The target was a DinB-like domain-containing protein.

Target sequence: MLDSASNNHQRFVRAALDGYYSGPGYEQDRWVLLHGYAELPWELLLARWLSAHLMLEQVVQHIPESRLQAACVVDNAAPVTLQFLIEDYIAHQRHHLAQIILQ

Starting binder sequence: NDDDADSPADAGLSVRRRLARKWLRFLLKVADVIEMILTKGASKSKDPALTNAVAAAVKAFKAELRRRLQ

All structures and binding changes here were computed predictions, not measurements.

## Variant 1: D3Y, L27K, T51N

Binder D3 had grazed target R94, L27 had rested against target W49, H53 and L54, and T51 had hydrogen-bonded to target E43. The variant was predicted to leave the binder less able to bind, so the starting design remained the incumbent. No reliable pose emerged. Burying lysine among mostly nonpolar side chains was a plausible cost, though no edit was tested alone.

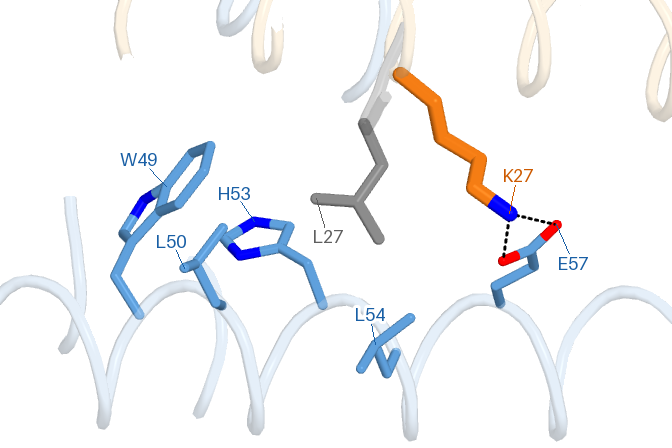
L27K, with the old side chain gray, the new one orange, and target W49, H53 and L54 blue. Dashes in these pictures mark polar contacts in a single prediction; the discussion ignores those that don't recur across predictions.

## Variant 2: F61N, R68E

On the binder's second helix, F61 had covered target L50 and L54, while R68 had formed a salt bridge with target E57. Expected binding was weaker than the incumbent's, and the edits were dropped. The binder could not be placed confidently. Asparagine probably suited the leucines poorly, and glutamate may have repelled target E57.

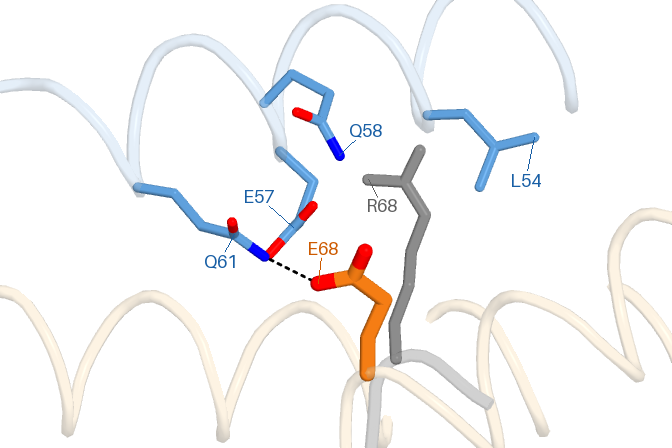
R68E near target L54, E57, Q58 and Q61.

## Variant 3: V15Q, W23H, F26W

On the binder's first helix, V15 had touched target L68 and Q83, W23 had filled a pocket including target L56, V60 and I90, and F26 had met target Q93, R94 and L97. Note on these edits: predicted to weaken affinity, not kept. With no dependable pose, the cause was uncertain, although a smaller, more polar histidine could have underfilled the pocket.

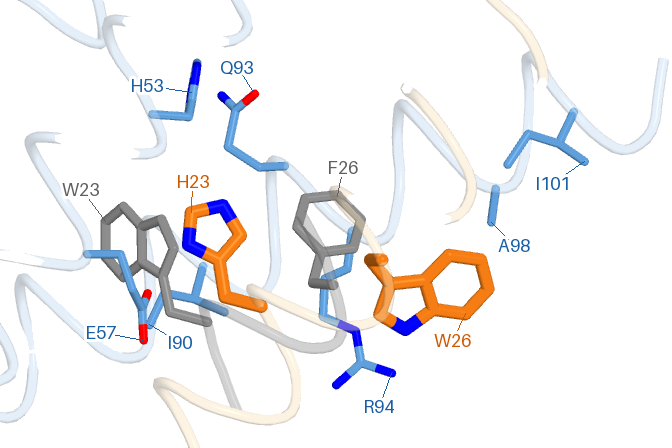
W23H and F26W among target H53, E57, I90, Q93 and R94.

## Variant 4: A20V

Binder A20, in the first helix, had touched target Q61. As modelled, the variant was about as able to bind as the incumbent, which stayed. Valine also reached target E57 and V60, so there seemed to be room for it, but the added contact brought no clear benefit.

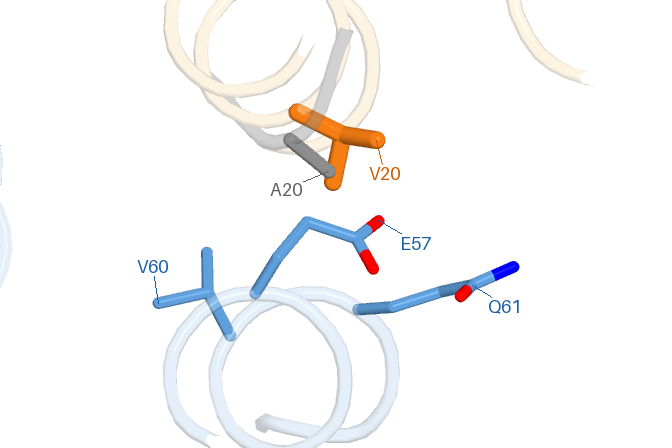
A20V beside target E57, V60 and Q61.

## Variant 5: V30F, A31W, R68Q

Binder V30 had contacted target W49 and L97, A31 had faced target L50, and R68 had paired with target E57. Binding was expected to fall below the incumbent's, and the variant was set aside. No trustworthy complex resulted. Adjacent aromatic rings may have crowded the interface, while glutamine gave up the charge needed for a salt bridge.

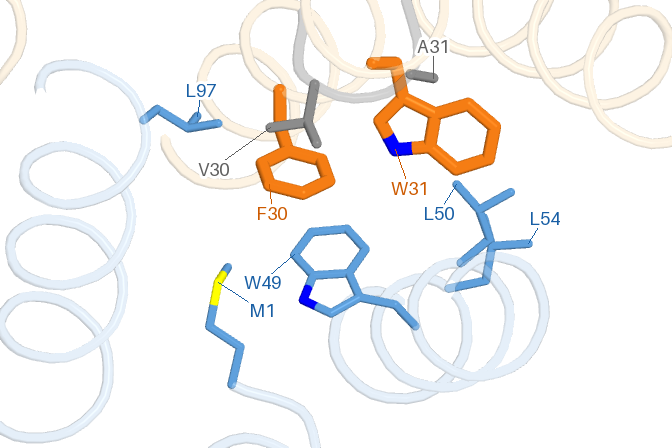
V30F and A31W near target W49, L50, L54 and L97.

## Variant 6: V15P, V30L

Binder V15 had touched target L68 and Q83 and made a backbone hydrogen bond to target E65; V30 had sat against target W49 and L97. Note on this pair: predicted to improve affinity, adopted as the incumbent. P15 only brushed the target, whereas L30 kept valine's partners and added target L50 and H53. Leucine's longer reach probably filled this hollow better, though proline at the start of the helix may also have contributed.

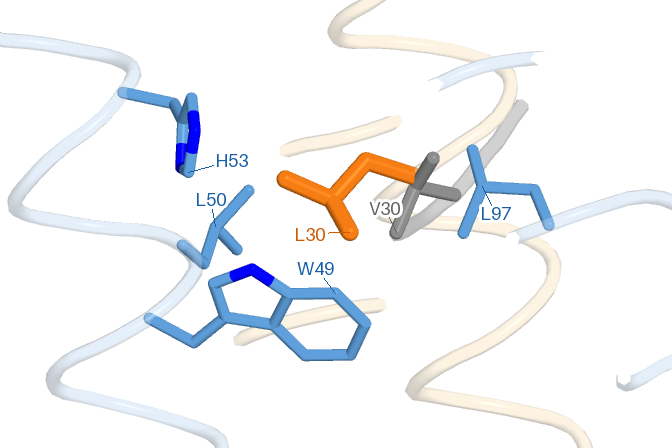
V30L among target W49, L50, H53 and L97.

## Variant 7: V58T, A63P

In the second helix, binder V58 had skimmed target L50, and A63 had made no lasting contact. Expected binding was on par with the incumbent's, and neither edit was retained. T58 settled against target L50, while P63 stayed off the interface. Threonine's resemblance to valine in shape may explain why it was tolerated.

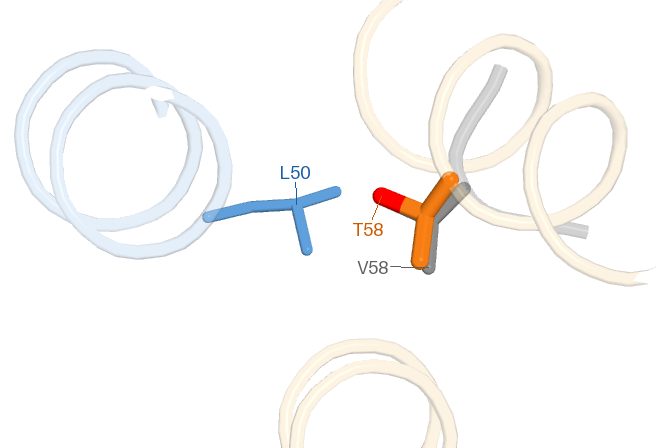
V58T beside target L50.

## Variant 8: R17Q, R25K

In the first helix, binder R17 had lightly touched target E65, and R25 had made a backbone hydrogen bond to target R94. Note on these edits: predicted affinity about unchanged, incumbent retained. Q17 and K25 only grazed those same partners, suggesting that neither arginine side chain was essential.

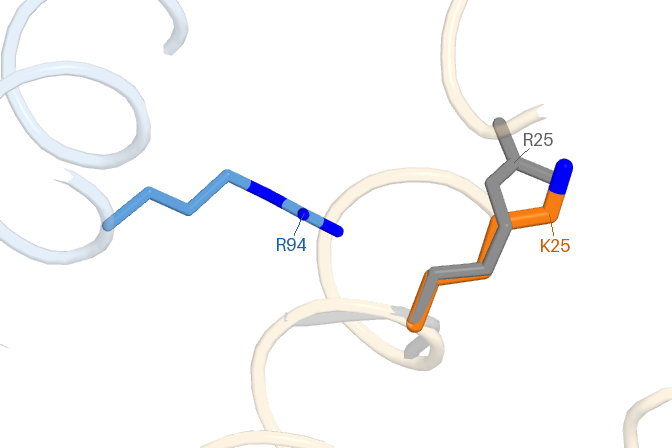
R25K beside target R94.

## Variant 9: I34K, T39D, F61V

Binder I34 had nestled against target L46, W49 and L50, T39 had lacked a steady partner, and F61 had covered target L50 and L54. The variant was computed to be less able to bind and was discarded. K34 lost target L50, D39 remained unengaged, and V61 kept both leucines. A charge in the hydrophobic patch was the likeliest cost, though the edits were not separated.

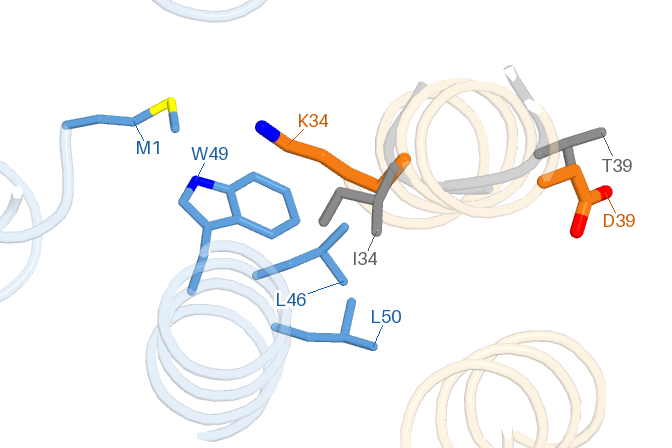
I34K and T39D with target L46, W49 and L50.

## Variant 10: F61I

The ring of binder F61 had lain across target L50 and L54. Binding was expected to be far stronger than the incumbent's, and this variant replaced it. Isoleucine touched the same leucines, and binder L50 regained a contact with target P41. A compact, branched side chain may have let the second helix seat better, but the contacts hardly explained so large a gain.

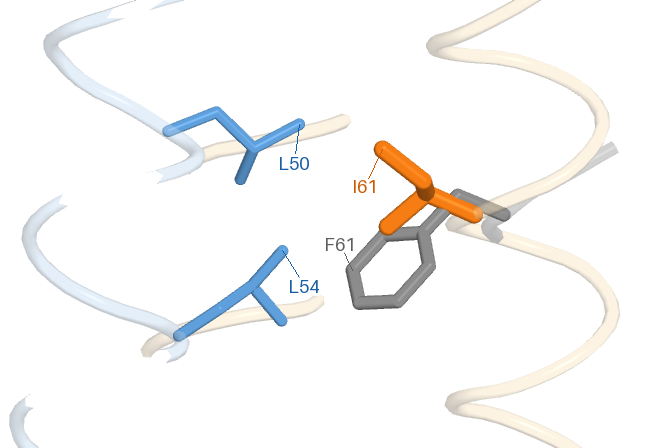
F61I against target L50 and L54.

## Variant 11: I37G, S45A

Binder I37 had leaned on target W42 and L46, and the loop residue S45 had hydrogen-bonded to target E43. Note on this pair: predicted to weaken affinity greatly, not kept. G37 made no stable contact, A45 scarcely reached target E43, and binder D4 lost its salt bridge to target R94. Removing both nonpolar packing and a hydroxyl probably hurt, and glycine may also have loosened the helix.

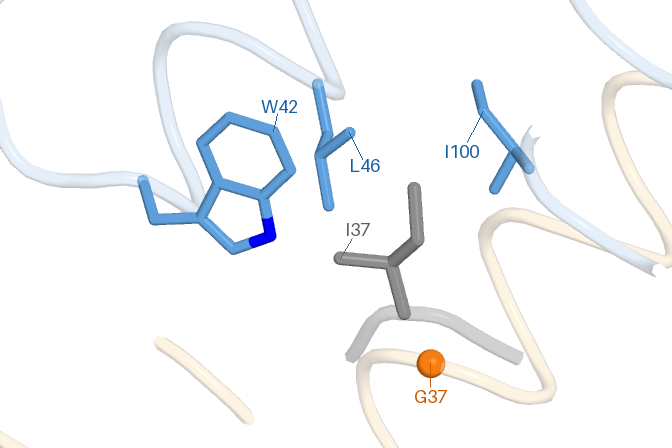
I37G near target W42, L46 and I100.

## Variant 12: L30W

Binder L30 had fitted among target W49, L50, H53 and L97. The edit was predicted to leave the binder far less able to bind, so leucine stayed. Tryptophan reached target M1, H96 and I100 and hydrogen-bonded to the backbone of target Q93, but left target L50 and H53. Binder F26 also lost target H53 and L97. The ring was apparently too large, disturbing its neighbour despite finding new partners.

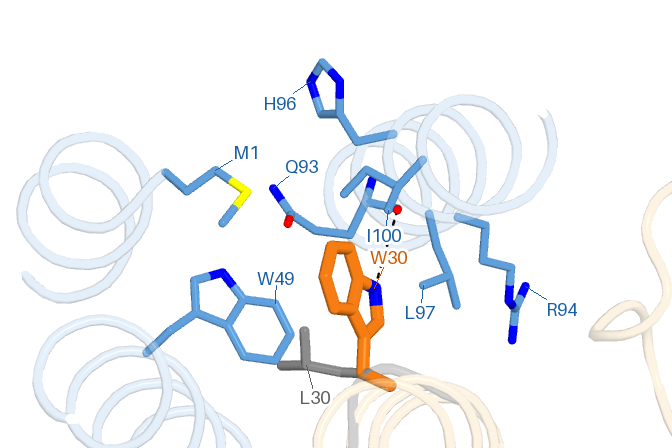
L30W among target M1, W49, Q93, H96, L97 and I100.

## Variant 13: A20V, W23F, I61V

Binder A20 had touched target Q61, W23 had occupied the pocket around target V60 and I90, and I61 had met target L50 and L54. Expected binding was stronger than the incumbent's, and all three edits were carried forward. V20 added target V60, and V61 held both leucines. F23 kept target L56, E57, V60 and I90 but released H53, I86 and Y89. Since A20V alone had been neutral earlier, valine may have complemented the smaller ring, but no single edit could be credited.

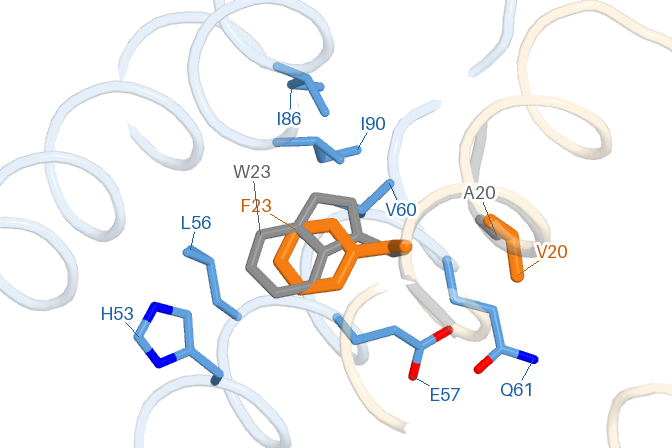
W23F and A20V near target L56, E57, V60, Q61 and I90.

## Variant 14: F26S, L50R, L65P

Binder F26 had spanned target H53, I90, Q93, R94 and L97; binder L50 had touched target P41, E43 and L44; and binder L65 had brushed target L54. Note on these edits: predicted to weaken affinity sharply, rejected. S26 kept only faint contacts, R50 lost target L44, and P65 had no steady partner. Losing the ring was a likely cause, possibly compounded by proline within the second helix.

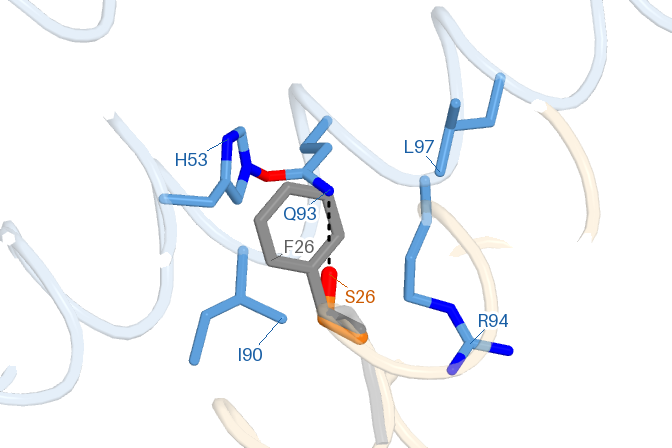
F26S among target H53, I90, Q93, R94 and L97.

## Variant 15: I34V, T51A

Binder I34 had contacted target L46, W49 and L50, and T51 had hydrogen-bonded to target E43. The variant was predicted to bind less well, and the incumbent stood. V34 reached only target W49, while A51 touched target E43 without the hydrogen bond. Either trimming could have accounted for the decline.

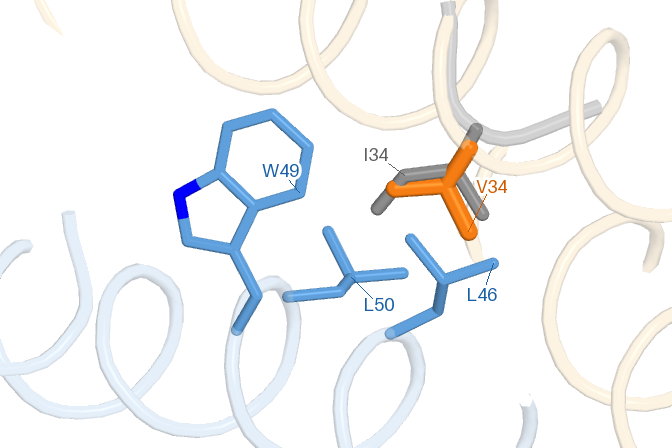
I34V beside target L46, W49 and L50.

## Variant 16: D3E, L30F, I34H

Binder D3 had formed a salt bridge with target R94, while L30 and I34 had shared the patch around target W49 and L50. The modelled binder was far less able to bind, and the edits were dropped. E3 lost the bridge, F30 lost target H53, and H34 retained only target L46. Bulk at binder position 30 and polarity at 34 again looked unfavorable, though their shares were unresolved.

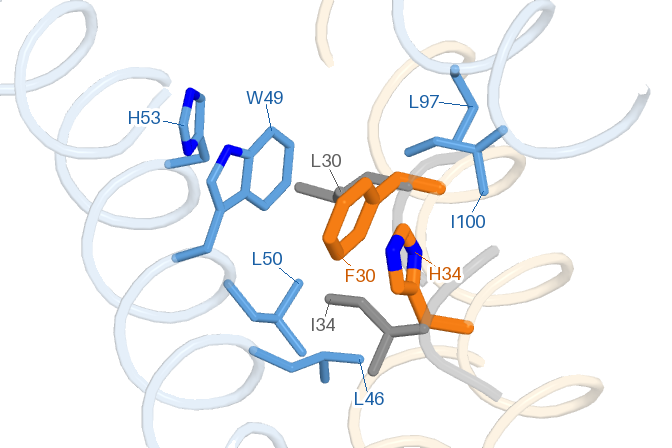
L30F and I34H near target L46, W49, L50, H53 and L97.

## Variant 17: F23K, T51V

Binder F23 had pressed against target L56, E57, V60 and I90, and T51 had hydrogen-bonded to target E43. Expected binding was far weaker than the incumbent's, and neither edit was kept. The binder's placement was uncertain. Lysine probably put a charge into a largely nonpolar pocket, and valine lacked threonine's hydroxyl.

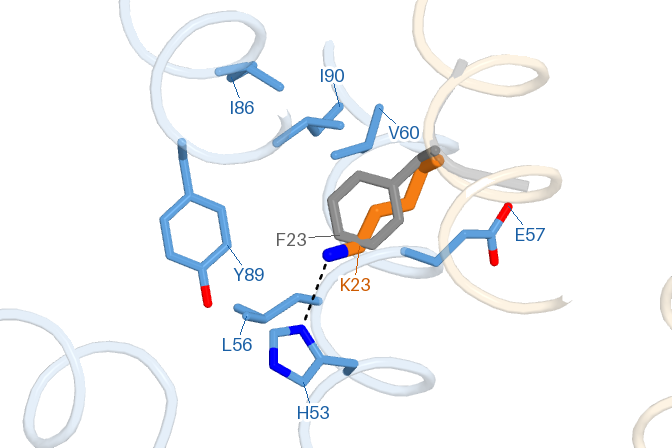
F23K among target L56, E57, V60 and I90.

## The final incumbent

The best design was variant 13, which differed from the start by V15P, A20V, W23F, V30L and F61V. It had a confidently modelled interface and was predicted to bind far better than the start.

Final binder sequence: NDDDADSPADAGLSPRRRLVRKFLRFLLKLADVIEMILTKGASKSKDPALTNAVAAAVKAVKAELRRRLQ

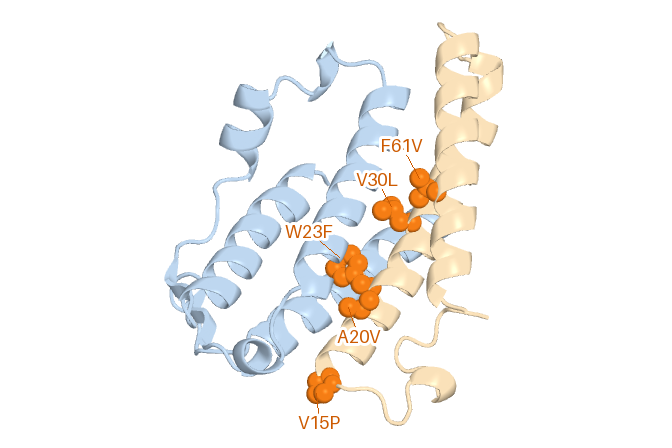
The final complex, with the target pale blue, the binder pale orange, and side chains that differ from the start as orange spheres.

## What the predictions favored

The predictions favored a hydrophobic face on the binder's first helix, with side chains sized to fit: phenylalanine at 23 and 26, leucine at 27 and 30, and isoleucine at 34 and 37. At binder position 61, facing target L50 and L54, isoleucine was much preferred to phenylalanine, and valine served in the best design. Around this core, the favored designs kept hydroxyls at binder positions 45 and 51 for target E43, and arginine at 68 near target E57.

The clearest thing to avoid was tryptophan at binder position 30. Combined edits also argued, less directly, against phenylalanine there, against polar or charged residues at 23, 26, 27, 34 and 61, and against shortening 34 or 37 or removing the hydroxyls facing target E43.